# Design review: a minibinder against a Tessaracoccus YbjN domain

## The starting design and how it sat

The target was a YbjN domain-containing protein from Tessaracoccus, possibly a single domain of it, and the binder was a 65-residue minibinder with three helices. All structures and binding effects here are computed estimates that would have to be confirmed by experiment.

Target sequence: MPDAVAPHPEFADDAATLAPITHERLVATLESMAFDFEEDDGVLTALIEGGHPCWFSITGPNDEEIALNIQARWRPSLDVSNLAQAFQTVNDWNGTQIFPRAITVPDENDNCVFVADFTQDFDRGVTDLQLENAIAVALTTTMNFLEYLNAQFPDALDDDYGFTGDDQPSAQ

Starting design: SNVNISDEDMAAYLLAAIRFAKENGTDDDEEIKDFLRKEVKKFFPDEEDQEAIVDEAIKLSKNFR

Backbone model:
Amino acid sequence: MPDAVAPHPEFADDAATLAPITHERLVATLESMAFDFEEDDGVLTALIEGGHPCWFSITGPNDEEIALNIQARWRPSLDVSNLAQAFQTVNDWNGTQIFPRAITVPDENDNCVFVADFTQDFDRGVTDLQLENAIAVALTTTMNFLEYLNAQFPDALDDDYGFTGDDQPSAQ
Amino acid sequence: SNVNISDEDMAAYLLAAIRFAKENGTDDDEEIKDFLRKEVKKFFPDEEDQEAIVDEAIKLSKNFR
């Protein structure tokens, strides 16, 4: 009998059957967790705390469904003058955290966008409890990353500020 | 934050919050927090850490209305 106990020992008692990860099981699991999402034309989307878009999918090579993928976009976009800091922020996160993988990409206006990517392979199957836990881990770690960005770029959170089209960037 | 908790343990408290809310038909943060405090103190003796974990789990759980 172990003398030390994890905070939730009932998660260690897993007797459920492994089965393939599928889109149908992902939808059923999100519903059972009471997660508020939309499905439109097979695309699973949500807004998580802070208004950040989030996408859920099952991915794999050659259209094979073997991996859970959960992506989120940090809602603000940063002017390209932030590019060096954006790369440093991503590098610092990825250097210390396993999940999610942090990415910065340009949008159509060359602004810096941050994306979180959580991917976990279930090529040998997954139980319902394991899938539920993976979704919870993905959302927990993704929210930690989004809060980290809020701290790194606190001025970006002023969403009402975007109506300053006559105030040009400093010519200096 | 300052709380030393693994991602797996944090996710476990999130799931506990979700299940408690669903089983009791409650959306009352203080009711869910009282439940979580009892669970968290079993493994985290520092009261400041306990409150930080409970507050984070509640914040995350609001995505699971």

The binder's first helix lay along the target's helical stretch from Glu132 to Glu147. Binder Met10, Ala11, Leu14 and Leu15 covered a surface formed by target Ala136, Val137 and Thr140, while binder Arg19 made a salt bridge with target Glu132. From the third helix, binder Leu60 rested on target Thr140 and Met143, and binder Lys59 paired with target Glu147. In the C-terminal loop, binder Phe64 sat against target Met33, Phe35 and Leu139.

Every substitution below was made in the binder. Each design was built on, and compared with, the best one so far, called the incumbent.

## Helix 1 and the C-terminal end

The first design combined Glu8→Ser with Phe64→Asp, and computed binding went down sharply. Glu8 had hydrogen-bonded to target Asn133, and Phe64 had covered the greasy patch at target Met33, Phe35 and Leu139. The new complex could not be modelled reliably. Serine may have been too short for the hydrogen bond, and aspartate would have brought charge to a nonpolar surface, but the two effects could not be separated.

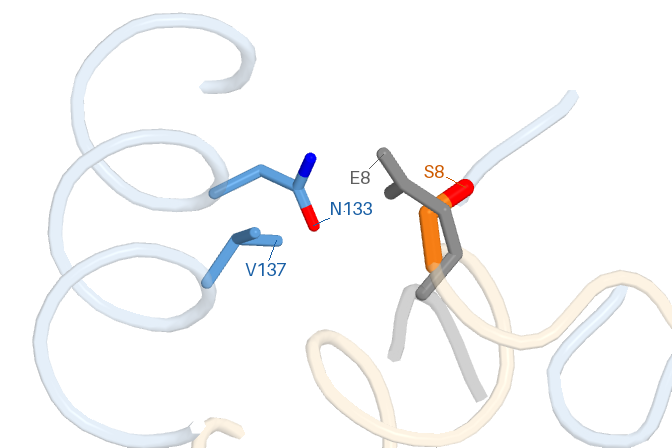
Glu8→Ser near target Asn133 and Val137, overlaid on the incumbent's pose, with the old side chain gray, the new one orange and target residues blue. Here and below, any dashes link polar atoms that lie close in one sampled model; the text follows the consensus of the predictions, so the two can differ.

With Glu8→Ala and Leu14→Ile, the binder was predicted to bind far more weakly. Its position on the target became uncertain. Alanine could not hydrogen-bond to target Asn133, and isoleucine, which branches nearer the backbone, may have fitted target Ala136 less well than leucine had.

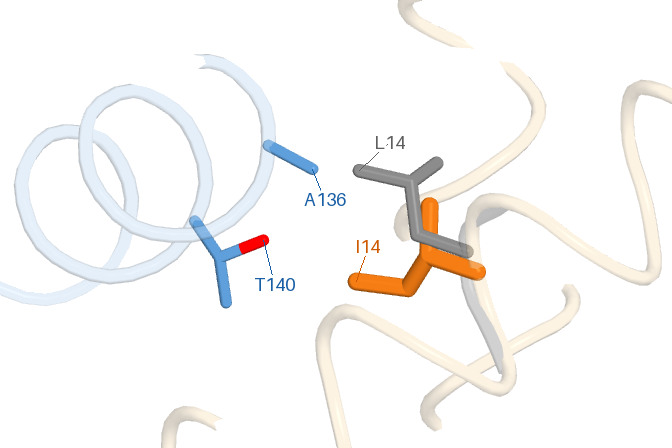
Leu14→Ile beside target Ala136 and Thr140.

Ala12→Leu together with Phe64→Trp brought a large drop in computed binding. Ala12 had only grazed target His8, whereas Phe64 had been well engaged, and no dependable placement emerged for their replacements. Tryptophan kept an aromatic ring but may have been too large for the patch around target Phe35, although the added bulk at binder position 12 could also have been responsible.

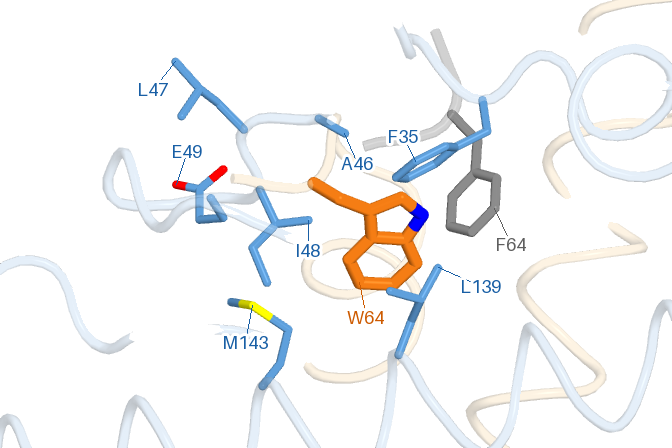
Phe64→Trp near target Phe35, Ile48, Leu139 and Met143, overlaid on the incumbent's pose.

The design carrying Tyr13→Asp and Asn63→Gln was predicted to bind much more weakly. Tyr13 had leaned on target Pro7, and Asn63 had touched target Phe35 while hydrogen-bonding to the backbone of target Glu49. The model no longer settled on a binding mode. Losing a ring against proline, or moving the amide out by one carbon, could each have mattered.

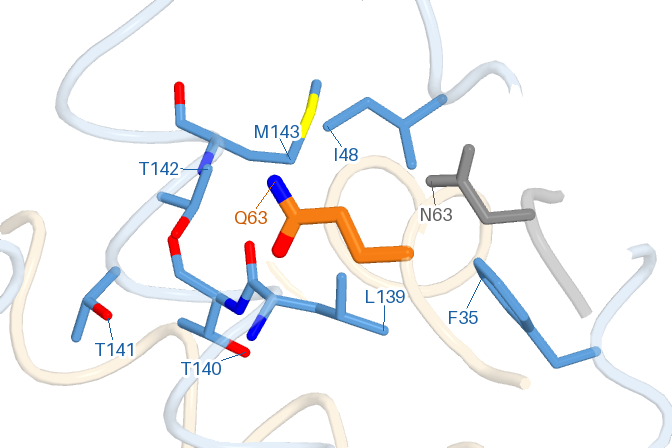
Asn63→Gln near target Phe35, Ile48 and Met143, overlaid on the incumbent's pose.

Computed binding went down steeply with Leu15→Ser and Arg19→Trp. Both original residues had met target Glu132, the leucine by packing and the arginine through a salt bridge, and the leucine had also covered target Ala136. The pair gave up nonpolar surface and a complementary charge at once, which plausibly explained why no clear docking was found.

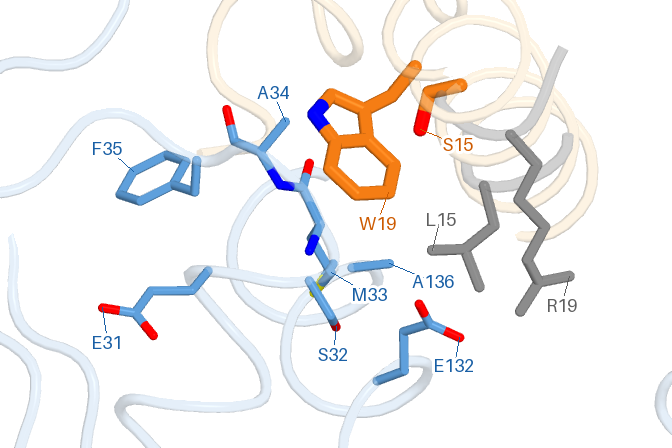
Leu15→Ser and Arg19→Trp near target Met33, Glu132 and Ala136, overlaid on the incumbent's pose.

Asp7→Glu, made alone, left the binder predicted to bind far more weakly. Asp7 had rested against target Thr141, and with glutamate there the complex was poorly defined. Since the charge was unchanged, side-chain length or shape presumably mattered, though that modest contact hardly explained the size of the effect.

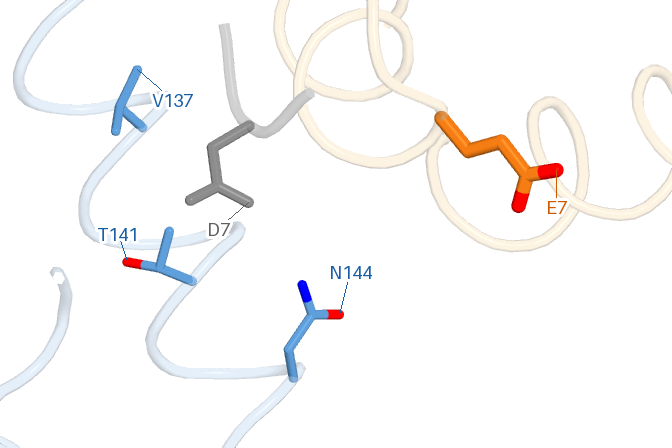
Asp7→Glu near target Val137, Thr141 and Asn144, overlaid on the incumbent's pose.

Pairing Asp9→Glu with Arg19→Gln sent computed binding down by a wide margin. Asp9 had touched target Pro7, and Arg19 had supplied the positive charge opposite target Glu132. No trustworthy arrangement was obtained. Neutral glutamine could not form that salt bridge, a likely cost, but the longer acid may have contributed. The starting design remained the incumbent.

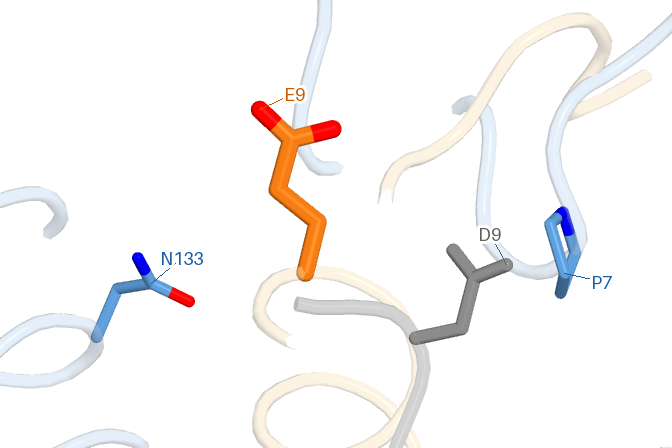
Asp9→Glu near target Pro7 and Asn133, overlaid on the incumbent's pose.

## Helix 3 and the neighbouring helices

Glu56→Leu and Asn63→Ser came next, and computed binding went up. Glu56 had scarcely reached target Asn144, whereas leucine packed against target Met143, a natural partner for a nonpolar side chain. Ser63 kept the contact with target Phe35, and the earlier hydrogen bond to target Glu49 gave way to a backbone-to-backbone one with target Asp36.

The binder also shifted: its Leu14 gained target Thr140, while its Asp9 and Phe43 left target Pro7. Better packing and a closer backbone approach may both have helped, so neither substitution could take sole credit. Both were carried forward in the new incumbent.

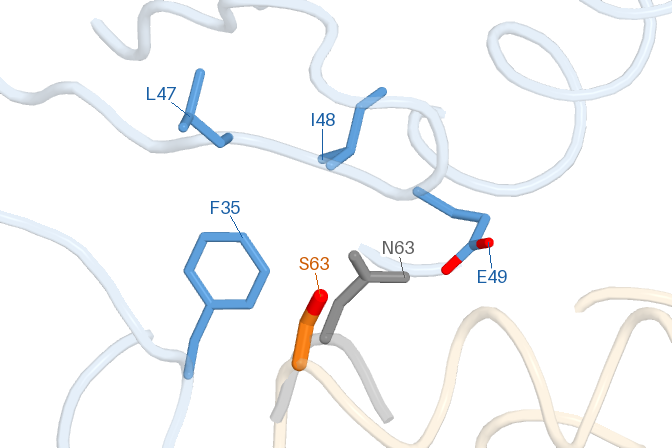
Asn63→Ser beside target Phe35, Leu47, Ile48 and Glu49.

A design with Phe35→Met and Ser63→Lys was predicted to bind much more weakly. The binder's own Phe35, in helix 2, had made no lasting contact with the target, so any effect there may have come through the binder's fold. Ser63 had sat against the target's Phe35, where a long lysine may not have fitted. The prediction offered no reliable complex in which to check either idea.

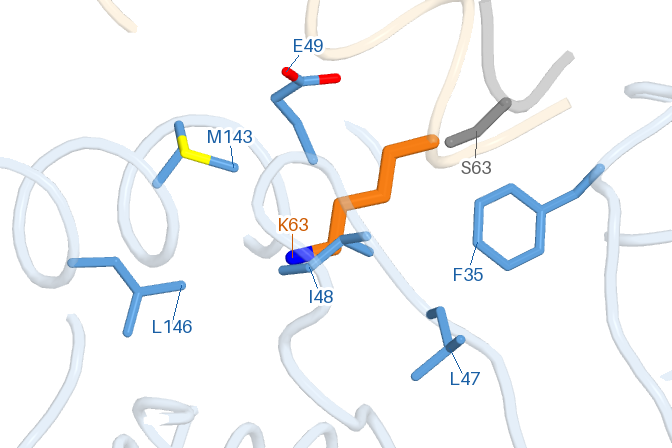
Ser63→Lys near target Phe35, Ile48 and Glu49, overlaid on the incumbent's pose.

When Leu15→Val was combined with Ser63→Lys, computed binding went down heavily. The binder's placement was again unresolved. Valine had less reach than the leucine that had covered target Ala136. Lysine at binder position 63 had now appeared in two weakened designs, consistent with limited room beside target Phe35, though it was never tested alone.

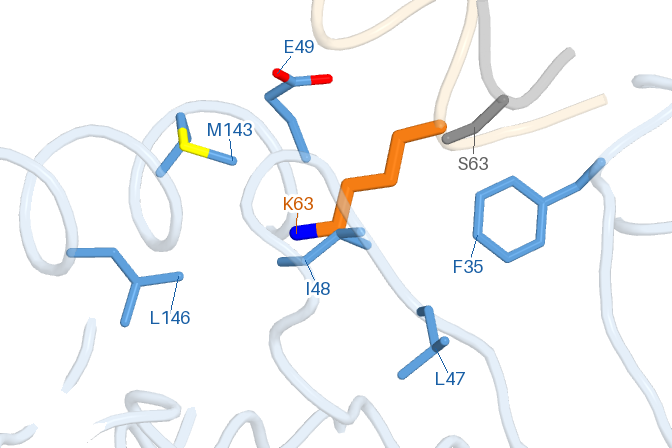
Ser63→Lys near target Phe35, Glu49 and Met143, overlaid on the incumbent's pose.

The combination of Phe35→Trp and Phe64→Asp was predicted to bind far more weakly. It enlarged a binder residue with no persistent role at the interface and removed the ring that had met target Met33, Phe35 and Leu139. No convincing complex formed in the model. As in the first design, a carboxylate facing that hydrophobic patch was a plausible cause, but not an isolated one.

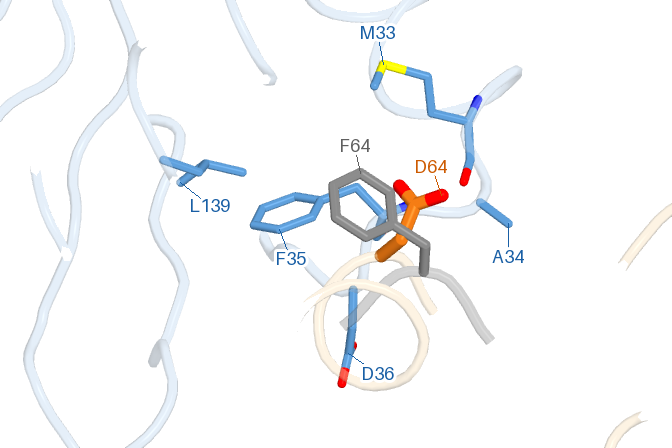
Phe64→Asp near target Met33, Phe35 and Leu139, overlaid on the incumbent's pose.

A large fall in computed binding followed Leu15→Val with Arg19→Glu. The first substitution shortened the side chain over target Ala136, and the second turned the salt-bridge partner of target Glu132 into a like charge. Repulsion and thinner packing could both have contributed to the lack of a well-defined docking.

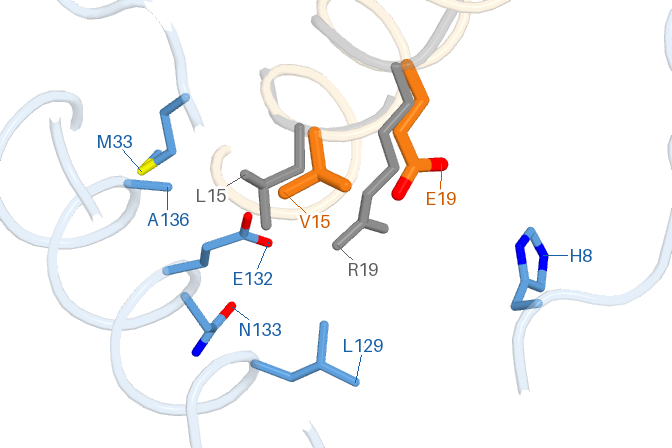
Leu15→Val and Arg19→Glu near target Glu132, Asn133 and Ala136, overlaid on the incumbent's pose.

Leu56→Ile and Leu60→Arg gave a design predicted to bind much more weakly. Leu56 had lain on target Met143, and Leu60 on target Leu139, Thr140 and Met143. The resulting complex was too uncertain to read. A long, charged arginine seemed poorly suited to that largely nonpolar site, and isoleucine's different branching may have added to the cost.

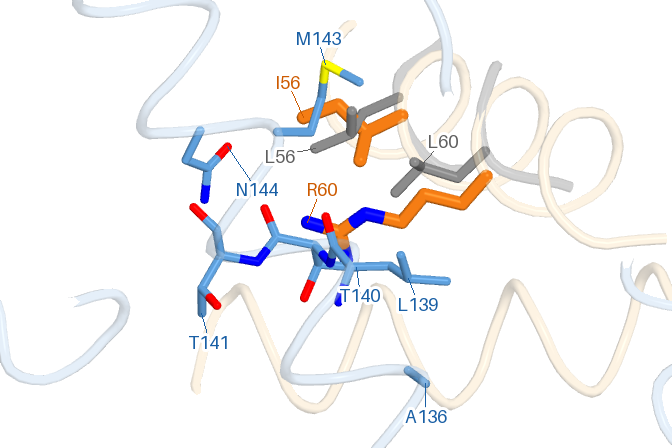
Leu56→Ile and Leu60→Arg near target Leu139, Thr140 and Met143, overlaid on the incumbent's pose.

## Around target Thr140 and the binder's outer positions

With Met10→Leu and Glu23→Phe, computed binding went down greatly. Met10 had packed against target Thr140, while Glu23 had had no regular partner on the target. The binder could no longer be placed with confidence. Branched leucine may have fitted less readily than flexible methionine, but the old contacts said nothing about the phenylalanine's effect.

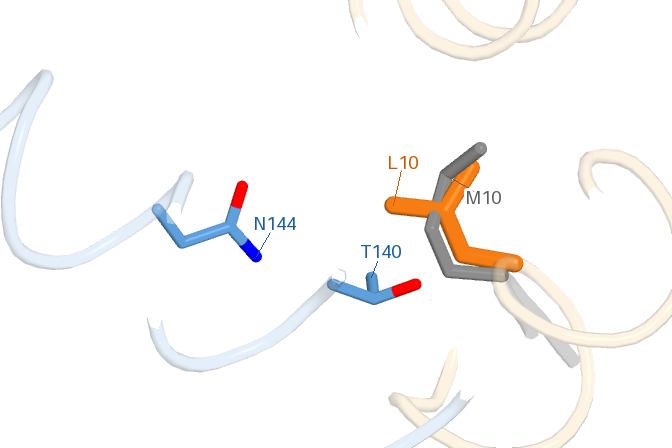
Met10→Leu beside target Thr140 and Asn144.

The single substitution Leu60→Asn was predicted to make the binder bind far more weakly. Leucine had spanned target Leu139, Thr140 and Met143, and the asparagine design had no dependable binding mode. The two side chains are similar in size, which suggested that the difficulty lay in burying a polar amide against this surface.

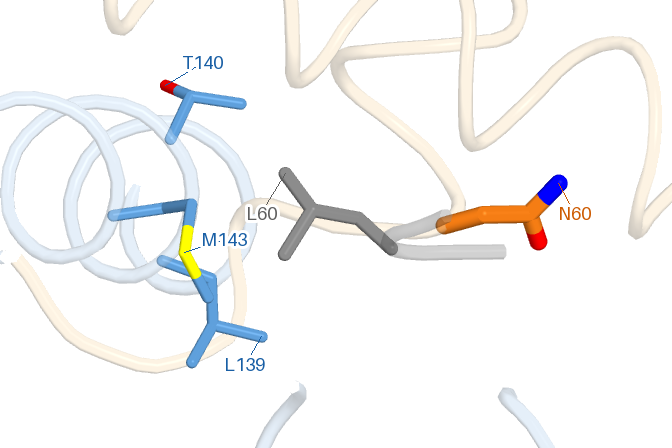
Leu60→Asn near target Leu139, Thr140 and Met143, overlaid on the incumbent's pose.

Asp7→Thr alongside Lys22→Gln drove computed binding far down. Asp7 had touched target Thr141, and Lys22 had hydrogen-bonded to the backbone of target Ser32. Where the binder sat became doubtful. Given the earlier result with glutamate, a specific preference for aspartate at binder position 7 was plausible, although the second substitution clouded the comparison.

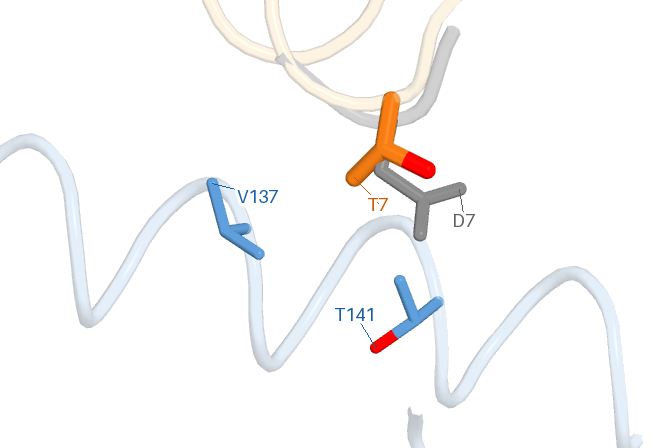
Asp7→Thr beside target Val137 and Thr141.

The design with Asp29→Thr and Lys41→Arg was predicted to bind much more tightly. Neither helix 2 position held a lasting contact with the target, before or after. Elsewhere, binder Arg65 gained a backbone-to-backbone hydrogen bond with target Ala34, and binder Lys22 lost its bond to target Ser32. These contacts did not explain so large a gain, which may have come indirectly through the binder's fold. Both substitutions were kept in the new incumbent.

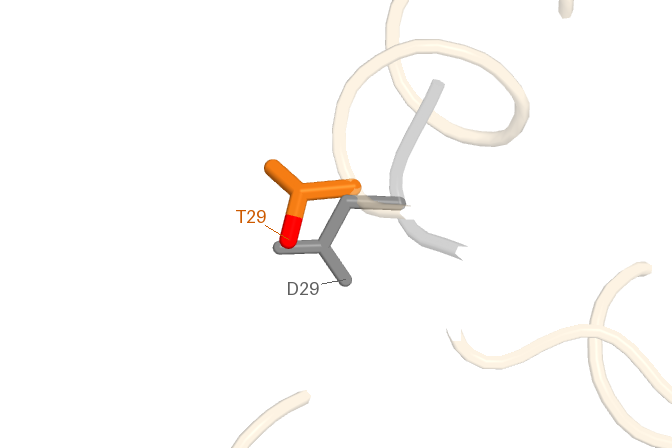
Asp29→Thr, with no target residue near enough to be drawn.

Leu60→Thr, on its own, made computed binding go up. Threonine kept the packing on target Leu139 and Thr140 but no longer reached target Met143. Meanwhile binder Leu56 gained contact with target Asn144, and binder Lys59 packed against target Glu147.

The smaller side chain may have let helix 3 settle closer while still offering a methyl group, which asparagine lacked. That comparison was imperfect, because asparagine had been tested before the substitutions at binder positions 29 and 41. Thr60 was carried forward.

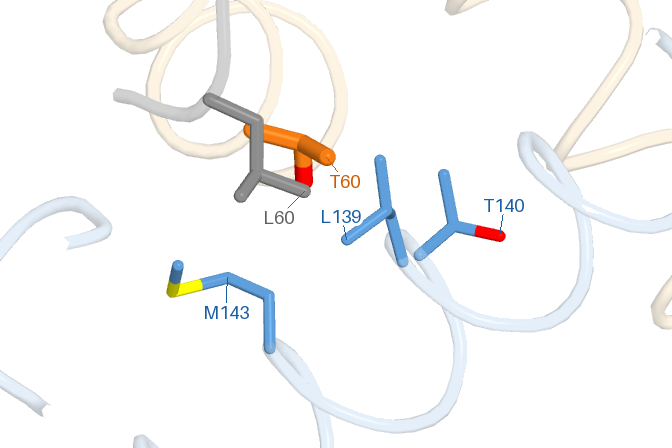
Leu60→Thr beside target Leu139, Thr140 and Met143.

Phe43→Lys with Arg65→Val left computed binding essentially unchanged. Binder position 43 had no steady partner on the target with either side chain. Val65 preserved the backbone hydrogen bond to target Ala34, as expected of a bond that uses no side-chain atoms, and added packing on the same residue without evident net benefit. The incumbent stayed.

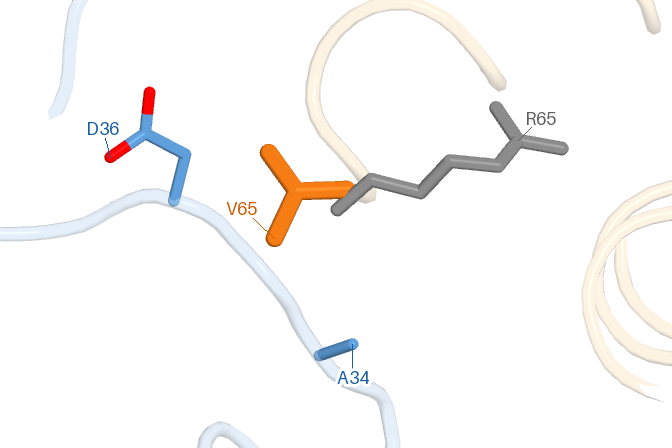
Arg65→Val beside target Ala34 and Asp36.

## The resulting design and what the target wants

The best design carried Asp29→Thr, Lys41→Arg, Glu56→Leu, Leu60→Thr and Asn63→Ser. It was predicted to bind much more tightly than the starting design, with a confidently modelled interface.

Final design: SNVNISDEDMAAYLLAAIRFAKENGTDDTEEIKDFLRKEVRKFFPDEEDQEAIVDLAIKTSKSFR

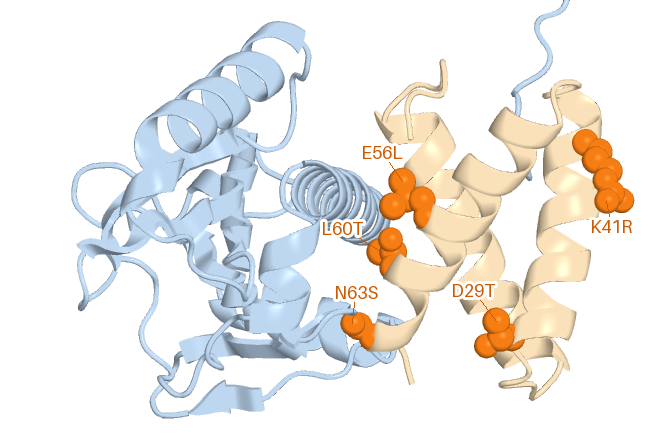
The whole final complex, with the target pale blue, the binder pale orange and the side chains that differ from the start shown as orange spheres.

On the binder's first helix, the predictions favored nonpolar Met10, Ala11, Leu14 and Leu15 over target Ala136, Val137 and Thr140. They also favored Asp7 beside target Thr141 and positively charged Arg19 opposite target Glu132.

At the binder's other end, they favored Leu56 on target Met143, a compact Thr60 against target Leu139 and Thr140, and Lys59 paired with target Glu147. A small Ser63 and the ring of Phe64 suited the patch around target Met33 and Phe35, with the binder's backbone hydrogen-bonding to target Ala34 and Asp36. Binder positions 43 and 65 appeared tolerant, while Thr29 and Arg41 were favored as a pair for reasons that remained unclear.

The clearest substitutions to avoid, each predicted to weaken binding greatly on its own, were glutamate at binder position 7 and asparagine at 60. Evidence from paired substitutions also argued, less directly, against shortening Leu15, removing the positive charge at 19, placing arginine at 60 or a long side chain at 63, and replacing Phe64 with an acid or a larger ring.